# Redesigning a Minibinder Against Ferrous Iron Transport Protein A

The target is the bacterial ferrous iron transport protein A.

Target sequence: MILNKRPVFSNRSPRTHSLSTVPAGTTVRIGAVEGDRTTRFRLLELGFTPGQEITPVASAPFGGPVAVALRGTIVALRSAEADCIRL

Starting binder sequence: EDLKEKLKKLIYKIFKATGNEEKFKEKPDDVYDVLLELYDELDDDDIFAFSTEGKSEEEIFDELSEMAITALKNGNKGLAANVAITAYDLFIQ

Predicted complex (target, then binder):
């Protein structure tokens, strides 16, 4: 299990960006994968690992699926799974 | 264009299989909004992936259509909606 360090939030910064905030066409690197154990394991097995570059390929407004390019594949995530991918 | 009509046929199949045929007939121009509503109501979504390497847009669309139809046959309406929305976002947006 990868240890996820979450800072203690006060009135400073609420959190880091997640994949769901990244505009289509913008390449980012994964910082961490969060969420319940099943979700994290599935995302890591698909290649969403810390340091991996990913690029959203379509906009997903209002809770629609997030399509992300990863090493020549497109992976379609629910917005909840995309929120688990921290930058 | 040809992909747009193919997508409409796929969405119709999903609406029919989920009991939403009347919504498709009433507001055919609002199908994306109805798909989002349907997607949000279904609990059994799976993450899906597909390769784009060496494939034309038509080949990618056909692969997505096959995924959605297979999901409907397996009773996974959430996955079918997910695939259709993804296809819409990739090819119509």
């Amino acid at each position: 299990m990868i240890l996820n360090k979450r800072p203690v939030f006060s009135n400073r910064s609420p959190r880091t960006h997640s994949l769901s905030t990244v505009p289509a066409g913008t390449t980012v690197r994964i910082g961490a994968v969060e969420g319940d154990r099943t979700t994290r394991f599935r995302l890591l097995e698909l290649g969403f690992t810390p340091g991996q570059e990913i690029t959203p390929v379509a906009s997903a407004p209002f809770g629609g699926p997030v399509a992300v390019a990863l090493r020549g594949t497109i992976v379609a995530l629910r917005s909840a799974e995309a929120d688990c991918i921290r930058l | 264009e040809d992909l747009k009509e193919k997508l409409k046929k796929l969405i119709y199949k999903i609406f029919k299989a989920t009991g939403n045929e009347e919504k498709f007939k009433e507001k055919p121009d609002d199908v994306y909004d109805v798909l989002l509503e349907l997607y949000d109501e279904l609990d059994d979504d799976d993450i899906f992936a597909f390769s784009t390497e060496g494939k034309s847009e038509e080949e990618i669309f056909d692969e997505l259509s096959e995924m959605a139809i297979t999901a409907l046959k397996n009773g996974n309406k959430g996955l079918a909606a997910n695939v259709a929305i993804t296809a819409y976002d990739l090819f119509i947006q």

Every structure and every change in binding described here was computed, not measured at the bench.

## 1. Y39S and N82K

The first incumbent was the starting design. Its Y39, in helix 3, rested against the target's G64 and P65, and N82, in helix 5, also touched P65. The mutations put a small polar serine at 39 and a long, positively charged lysine at 82.

The binder with Y39S and N82K was predicted to underperform the incumbent, which stayed unchanged. The model could not place either new side chain reliably. Serine probably lacks the bulk to replace tyrosine against P65, though the pair was never separated.

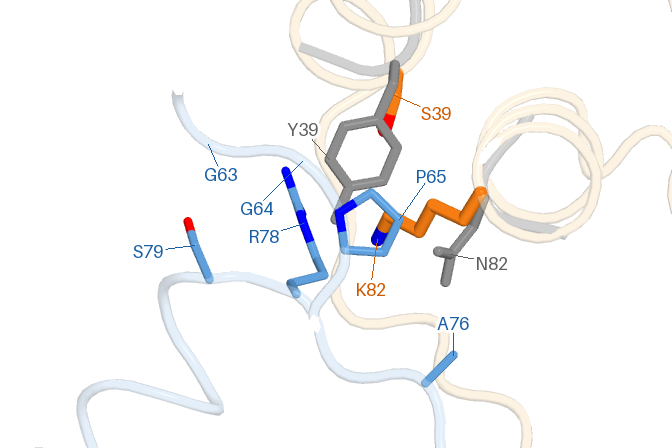
Y39S and N82K, with the mutant laid onto the earlier design's pose (old side chains gray, new ones orange, target residues blue), near target residues G64, P65 and R78. Dashes in these pictures mark polar contacts in a single prediction; some don't hold up in repeat predictions, and the text doesn't count them.

## 2. D33E, Y39F, T52V and D89I

D33, in helix 3, had no steady target contact. Y39 still lay against G64 and P65. T52, in a loop, shared a backbone-to-backbone hydrogen bond with the target's G72 and touched I74. D89, in helix 5, only brushed A58, S59, A60 and P65.

Adding D33E, Y39F, T52V and D89I was predicted to make binding tighter, and all four mutations were carried forward. F39 now touched P65 and R78, and its backbone hydrogen-bonded to R78. V52 kept T52's contacts, while I89 settled against A58, S59 and A60. Elsewhere, the binder's D46 formed a salt bridge with R78. An apolar side chain probably suits the surface near residue 89 better than a charged one, but the gain belongs to the set.

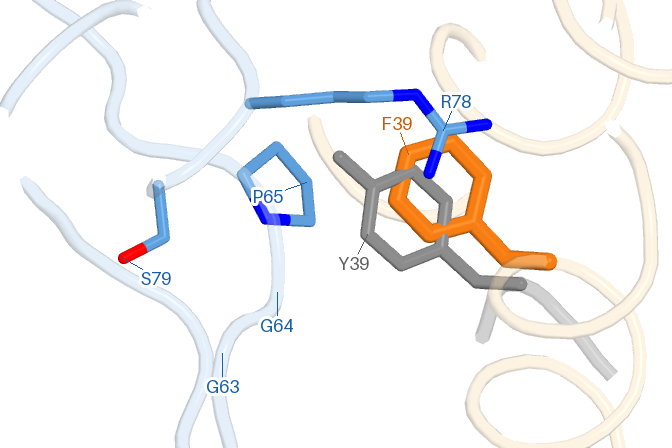
Y39F beside target residues G64, P65 and R78.

## 3. I47Y

I47 sat in the loop before strand 1. Its backbone hydrogen-bonded to the target's R42, and it lay against E81. The mutation replaced a compact apolar side chain with a larger aromatic one carrying a hydroxyl.

The interaction made by the I47Y mutant was predicted to lose a great deal of strength against the incumbent, which was kept. No dependable position emerged for Y47. As this was a single mutation, the loss can be assigned to it; the likeliest reason is that tyrosine is too bulky here.

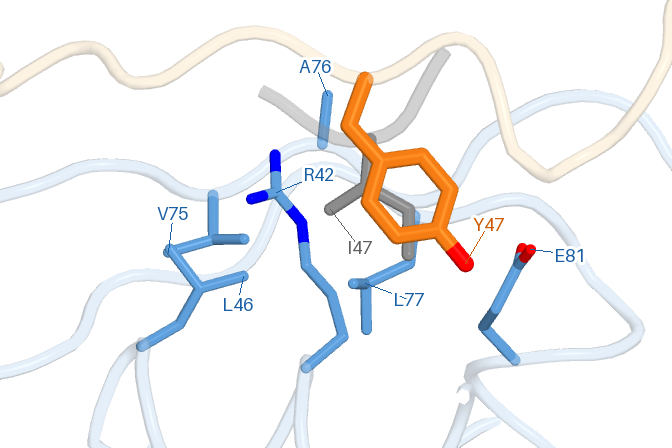
I47Y, with the mutant laid onto the earlier design's pose, near target residues R42, L46, L77 and E81.

## 4. F39M and L90N

F39 touched P65 and R78, with its backbone hydrogen-bonded to R78. L90, near the end of helix 5, lay against the target's I74. Methionine is apolar but not aromatic; asparagine is polar.

Grafting F39M and L90N onto the incumbent was predicted to loosen its grip on the target severely, so neither was kept. The model was unsure of both new side chains. Polar asparagine is probably a poor substitute for leucine beside apolar I74, but the two effects cannot be told apart.

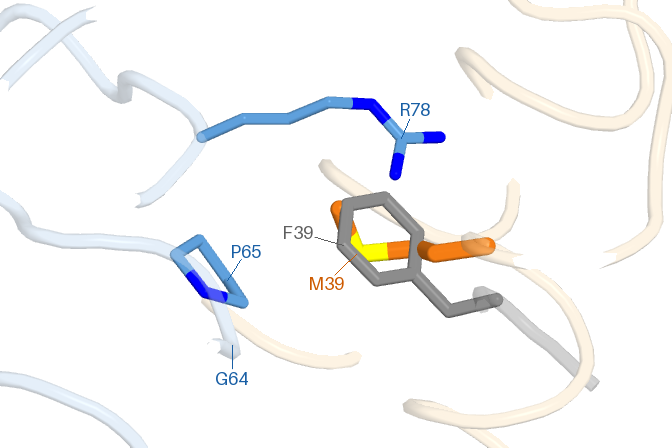
F39M, with the mutant laid onto the earlier design's pose, near target residues G64, P65 and R78.

## 5. L36V, A49I, I85V and L90A

L36, in helix 3, grazed A60, P61 and G64. A49, in strand 1, sat against V75. In helix 5, I85 met P65 and L90 met I74. Three mutations trimmed apolar side chains, while A49I enlarged one.

For the L36V, A49I, I85V and L90A mutant, the computed target affinity was far lower than the incumbent's, and the incumbent stood. None of the four new contacts could be modelled with confidence. Trimming three apolar side chains may have cost contact area, but no single mutation can be blamed.

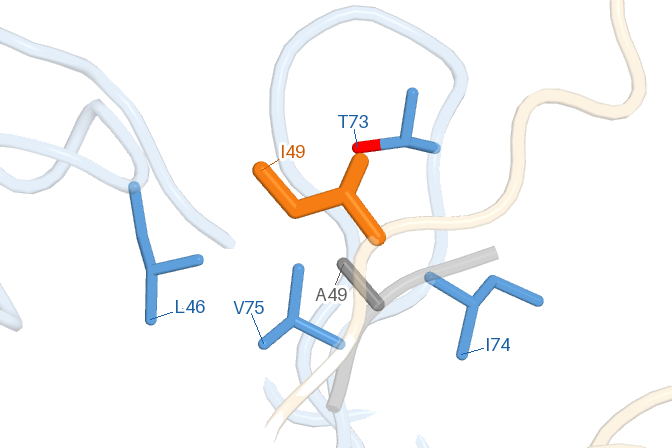
A49I near target residues L46, I74 and V75.

## 6. I47L and F50L

I47 still offered its backbone hydrogen bond to R42 and its contact with E81. F50, in strand 1, shared a backbone-to-backbone hydrogen bond with I74 and also lay against it. Both positions received leucine.

The binder with I47L and F50L was predicted to underperform the incumbent, which remained in place. L47 actually touched more of the target: R42, L46, L77 and E81. L50 kept the backbone bond but lost its side-chain contact with I74. A49 and L90 also lost their contacts, with V75 and I74, while E53 gained a backbone-to-backbone hydrogen bond with G72. Lost apolar contact may explain the drop, but the mutations were not separated.

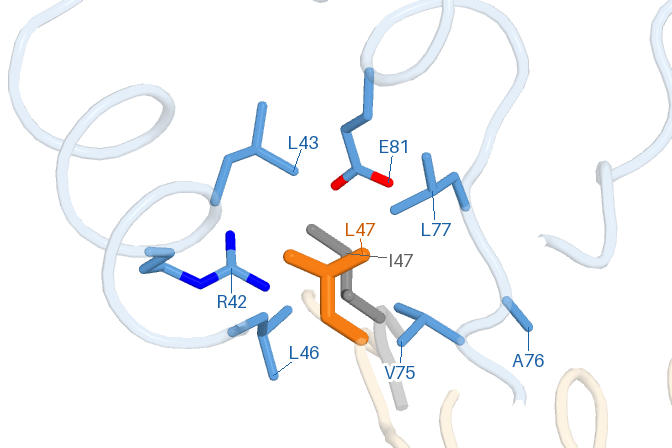
I47L near target residues R42, L46, L77 and E81.

## 7. A49S and E53Y

A49 lay against V75, and E53, in the loop after strand 1, lay against G72. Serine is only slightly larger than alanine but polar; tyrosine exchanges glutamate's charge for an aromatic ring.

Adding A49S and E53Y was predicted to make binding weaker, and the incumbent was retained. S49 still met V75, whereas Y53 merely skimmed G72. That looser contact may have contributed, though A49S cannot be cleared.

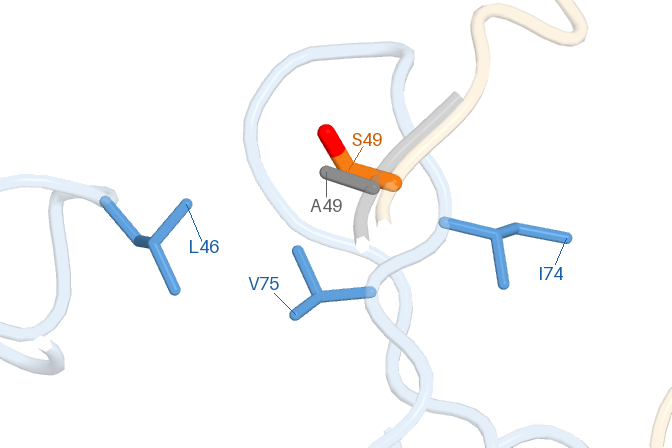
A49S near target residues L46, I74 and V75.

## 8. F39W, D46S, I47V and A49L

F39 touched P65 and R78. D46, in the loop, formed a salt bridge with R78 but also sat near the like-charged E81. I47 and A49 kept their contacts with E81 and V75. The mutations enlarged 39 and 49, trimmed 47 and removed the charge at 46.

The interaction made by this four-mutation mutant was predicted to lose much of its strength against the incumbent, which was kept. All four replacements lacked a trustworthy placement. Uncharged serine cannot form D46's salt bridge with R78, a plausible part of the loss, but the other three mutations remain suspects too.

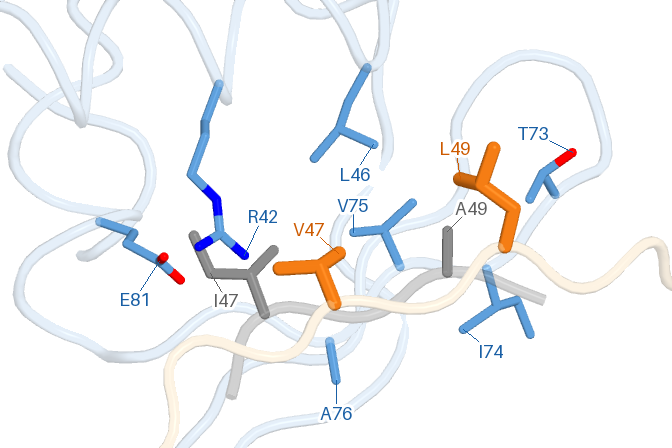
I47V and A49L near target residues R42, L46, V75 and E81.

## 9. I89V and L90S

I89 rested against A58, S59 and A60, and its neighbor L90 against I74. Valine is a slightly smaller apolar residue than isoleucine; serine is both smaller and polar.

Grafting I89V and L90S onto the incumbent was predicted to loosen its grip on the target badly, and neither was adopted. The model could not fix either side chain at the interface. Serine probably gives up too much apolar surface beside I74, but the share due to I89V is unknown.

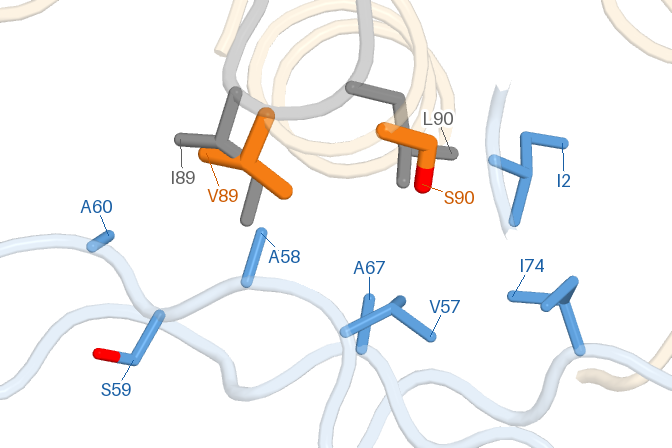
I89V and L90S near target residues A58, S59, A60 and I74.

## 10. F50V

F50 shared its backbone-to-backbone hydrogen bond with I74 and also touched that residue with its ring. The mutation left a much smaller apolar side chain.

For F50V, the computed target affinity was far higher than the incumbent's, so this single mutation was carried forward. V50 kept the backbone bond but not the side-chain contact. Around it, the same contacts changed as with I47L and F50L: E53 gained its bond to G72, while A49 and L90 lost their contacts. The contacts therefore do not explain the gain; a smaller side chain may simply fit this strand better.

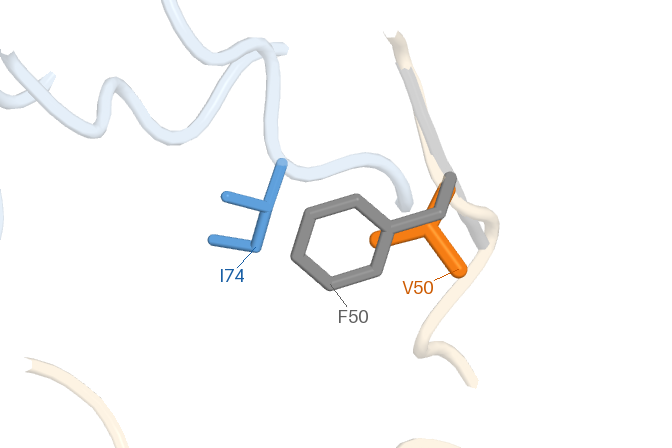
F50V beside target residue I74.

## 11. D43I, D45N, F48N and L90K

In the loop, D43 grazed R78 and D45 grazed R42. F48, in strand 1, touched A76 and shared a backbone-to-backbone hydrogen bond with it. L90 lightly met V57, A67 and I74.

The binder with D43I, D45N, F48N and L90K was predicted to underperform the incumbent by a wide margin, so nothing was carried forward. No reliable contacts could be assigned to the new residues. Losing two negative charges near the target's arginines may have hurt, but the mutations were tested only together.

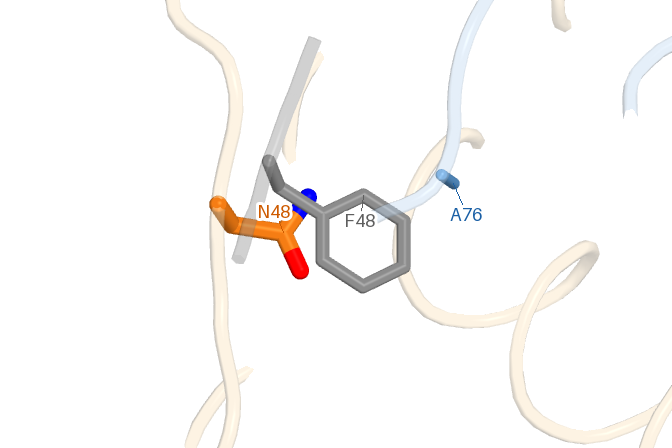
F48N beside target residue A76.

## 12. F48V

F48 still paired with A76 through the backbone and touched it. Valine offered a smaller apolar side chain without the ring.

Adding F48V was predicted to make binding no different, and the incumbent was kept. V48 preserved both contacts with A76. Elsewhere, L42 gained a backbone hydrogen bond and D44 a salt bridge, both with R78, while F39 lost its backbone bond to R78 and N82 its contact with P65. These gains and losses may roughly cancel.

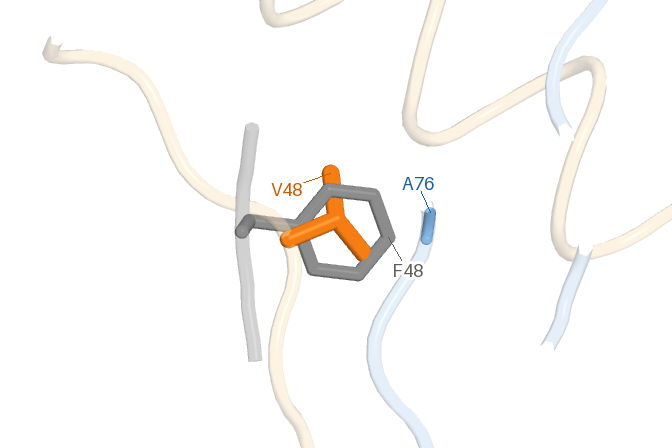
F48V beside target residue A76.

## 13. E41K, D44E, D46S and F48Y

E41, in helix 3, had no steady target contact. D44 skimmed R42, D46 held its salt bridge with R78 near E81, and F48 met A76. The mutations reversed one charge, lengthened one acid, removed another and added a hydroxyl to the ring at 48.

The interaction made by this mutant was predicted to lose much of its strength against the incumbent, which stayed. None of the new side chains could be positioned confidently. Loss of the D46 salt bridge is a reasonable suspect, but it was not isolated.

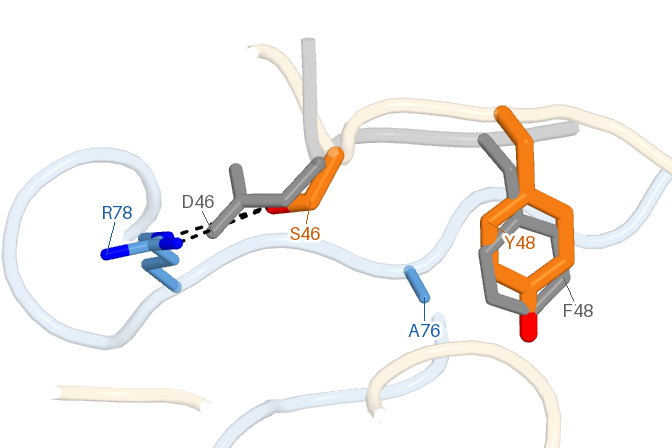
F48Y and D46S near target residues A76 and R78.

## 14. E1P and F39L

E1, at the start of the chain, had no steady target contact. F39 touched G64, P65 and R78, with its backbone bonded to R78. Leucine is apolar but smaller, and has no ring.

Grafting E1P and F39L onto the incumbent was predicted to improve its grip on the target, and both were carried forward. L39 kept its contact and backbone bond with R78 but left G64 and P65. L42 gained a backbone hydrogen bond to R78, and D44 touched T38 while lying near the like-charged D36. The extra bond from L42 may have helped, but E1P's share is unresolved.

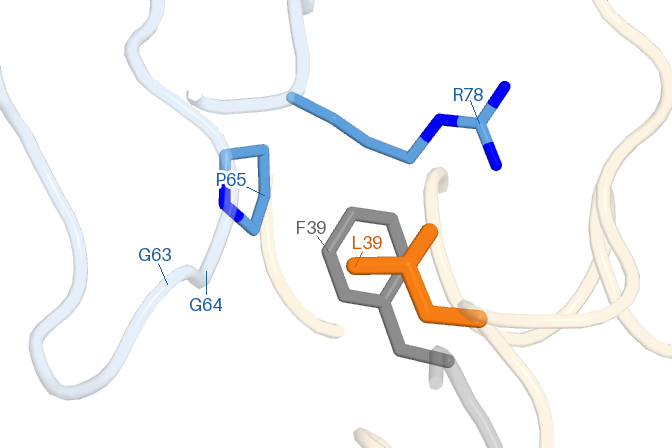
F39L near target residues G64, P65 and R78.

## 15. I14T and D46S

I14, in helix 1, had no steady target contact, and in the new incumbent neither did D46. One mutation made an apolar position polar; the other removed a negative charge.

For I14T and D46S, the computed target affinity was far lower than the incumbent's, and both were dropped. T14 stayed clear of the target, and S46 only grazed R78. Y32 lost its hydrogen bond to the backbone of P61, and L42 lost its side-chain contact with R78, while Y32 gained contact with A60 and A49 with V75. The contacts do not clearly explain so large a drop.

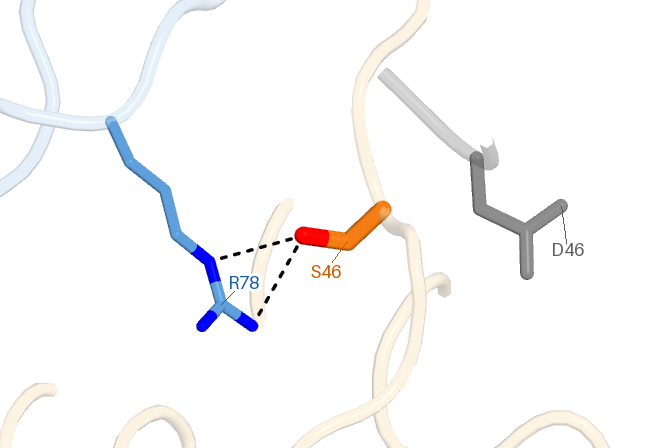
D46S near target residue R78, with the old binder laid onto the new pose.

## 16. Y32A, L42Q, D45E and V50W

The side chain of Y32, in helix 3, hydrogen-bonded to the backbone of P61. L42 touched R78 and bonded to it through its backbone. D45 made a backbone hydrogen bond to R42, and V50 one with the backbone of I74.

The binder with Y32A, L42Q, D45E and V50W was predicted to underperform the incumbent heavily, leaving it in place. No new contact was modelled with confidence. Alanine cannot make tyrosine's side-chain hydrogen bond to P61, which probably cost something, though any of the four could have contributed.

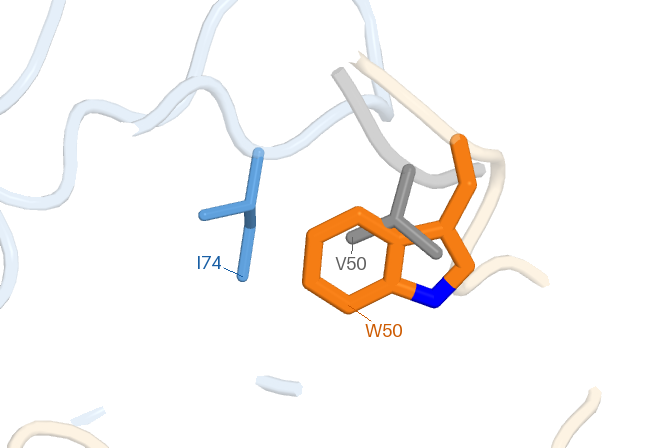
V50W beside target residue I74.

## 17. T86V

T86, in helix 5, lay against A76. Valine is close to threonine in size but has no hydroxyl.

Adding T86V was predicted to make binding much weaker, and the incumbent was kept. V86 touched P65 instead of A76, and L42 lost both its backbone bond and its contact with R78. Since the two side chains are so similar in size, the missing polar group is the likelier cause.

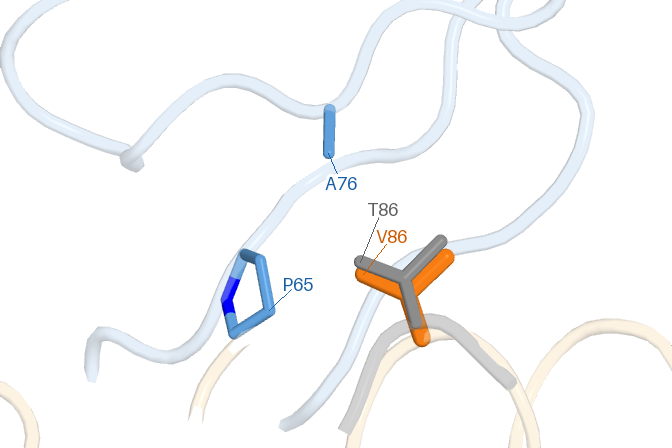
T86V near target residues P65 and A76.

## The Resulting Design

The best design was the mutant that added E1P and F39L. Relative to the start it carried E1P, D33E, Y39L, F50V, T52V and D89I, and it was predicted to bind far better.

Final binder sequence: PDLKEKLKKLIYKIFKATGNEEKFKEKPDDVYEVLLELLDELDDDDIFAVSVEGKSEEEIFDELSEMAITALKNGNKGLAANVAITAYILFIQ

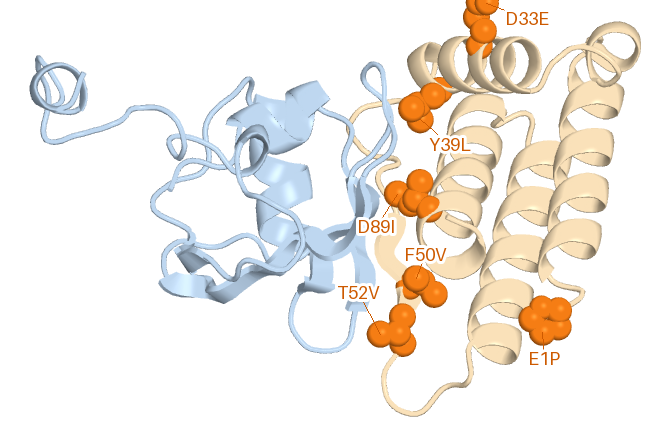
The whole final complex, with the target pale blue, the binder pale orange and the side chains that differ from the start shown as orange spheres.

## What This Target Wants From a Binder

The predictions favor a binder strand whose backbone pairs with the target's I74 and A76. At position 50, compact valine was strongly favored over phenylalanine; leucine and tryptophan appeared only in losing combinations. Position 48 tolerated phenylalanine or valine equally, while asparagine and tyrosine there remain untested alone.

Around the strand, the predictions favor apolar side chains: isoleucine at 47, where tyrosine alone was very costly, and probably isoleucine at 89 and leucine at 90. Every replacement at 90 lost, but always in company. Position 39 favored phenylalanine and then leucine, each within a winning set. Threonine at 86 is worth keeping, since valine alone was sharply worse.

The target's R42 and R78 favor acidic neighbors. In the final model, D44 forms a salt bridge with R78, but it also lies near the acidic D36 and E81, so more negative charge is not automatically better. Y32 is worth keeping for its hydrogen bond to P61.

What to avoid, on these predictions, is bulk at 47, polar groups at 90 and the loss of acids near the arginines, the last two with less certainty. Contact counts alone are also a poor guide: F50V gave up a side-chain contact and was still predicted to bind far better.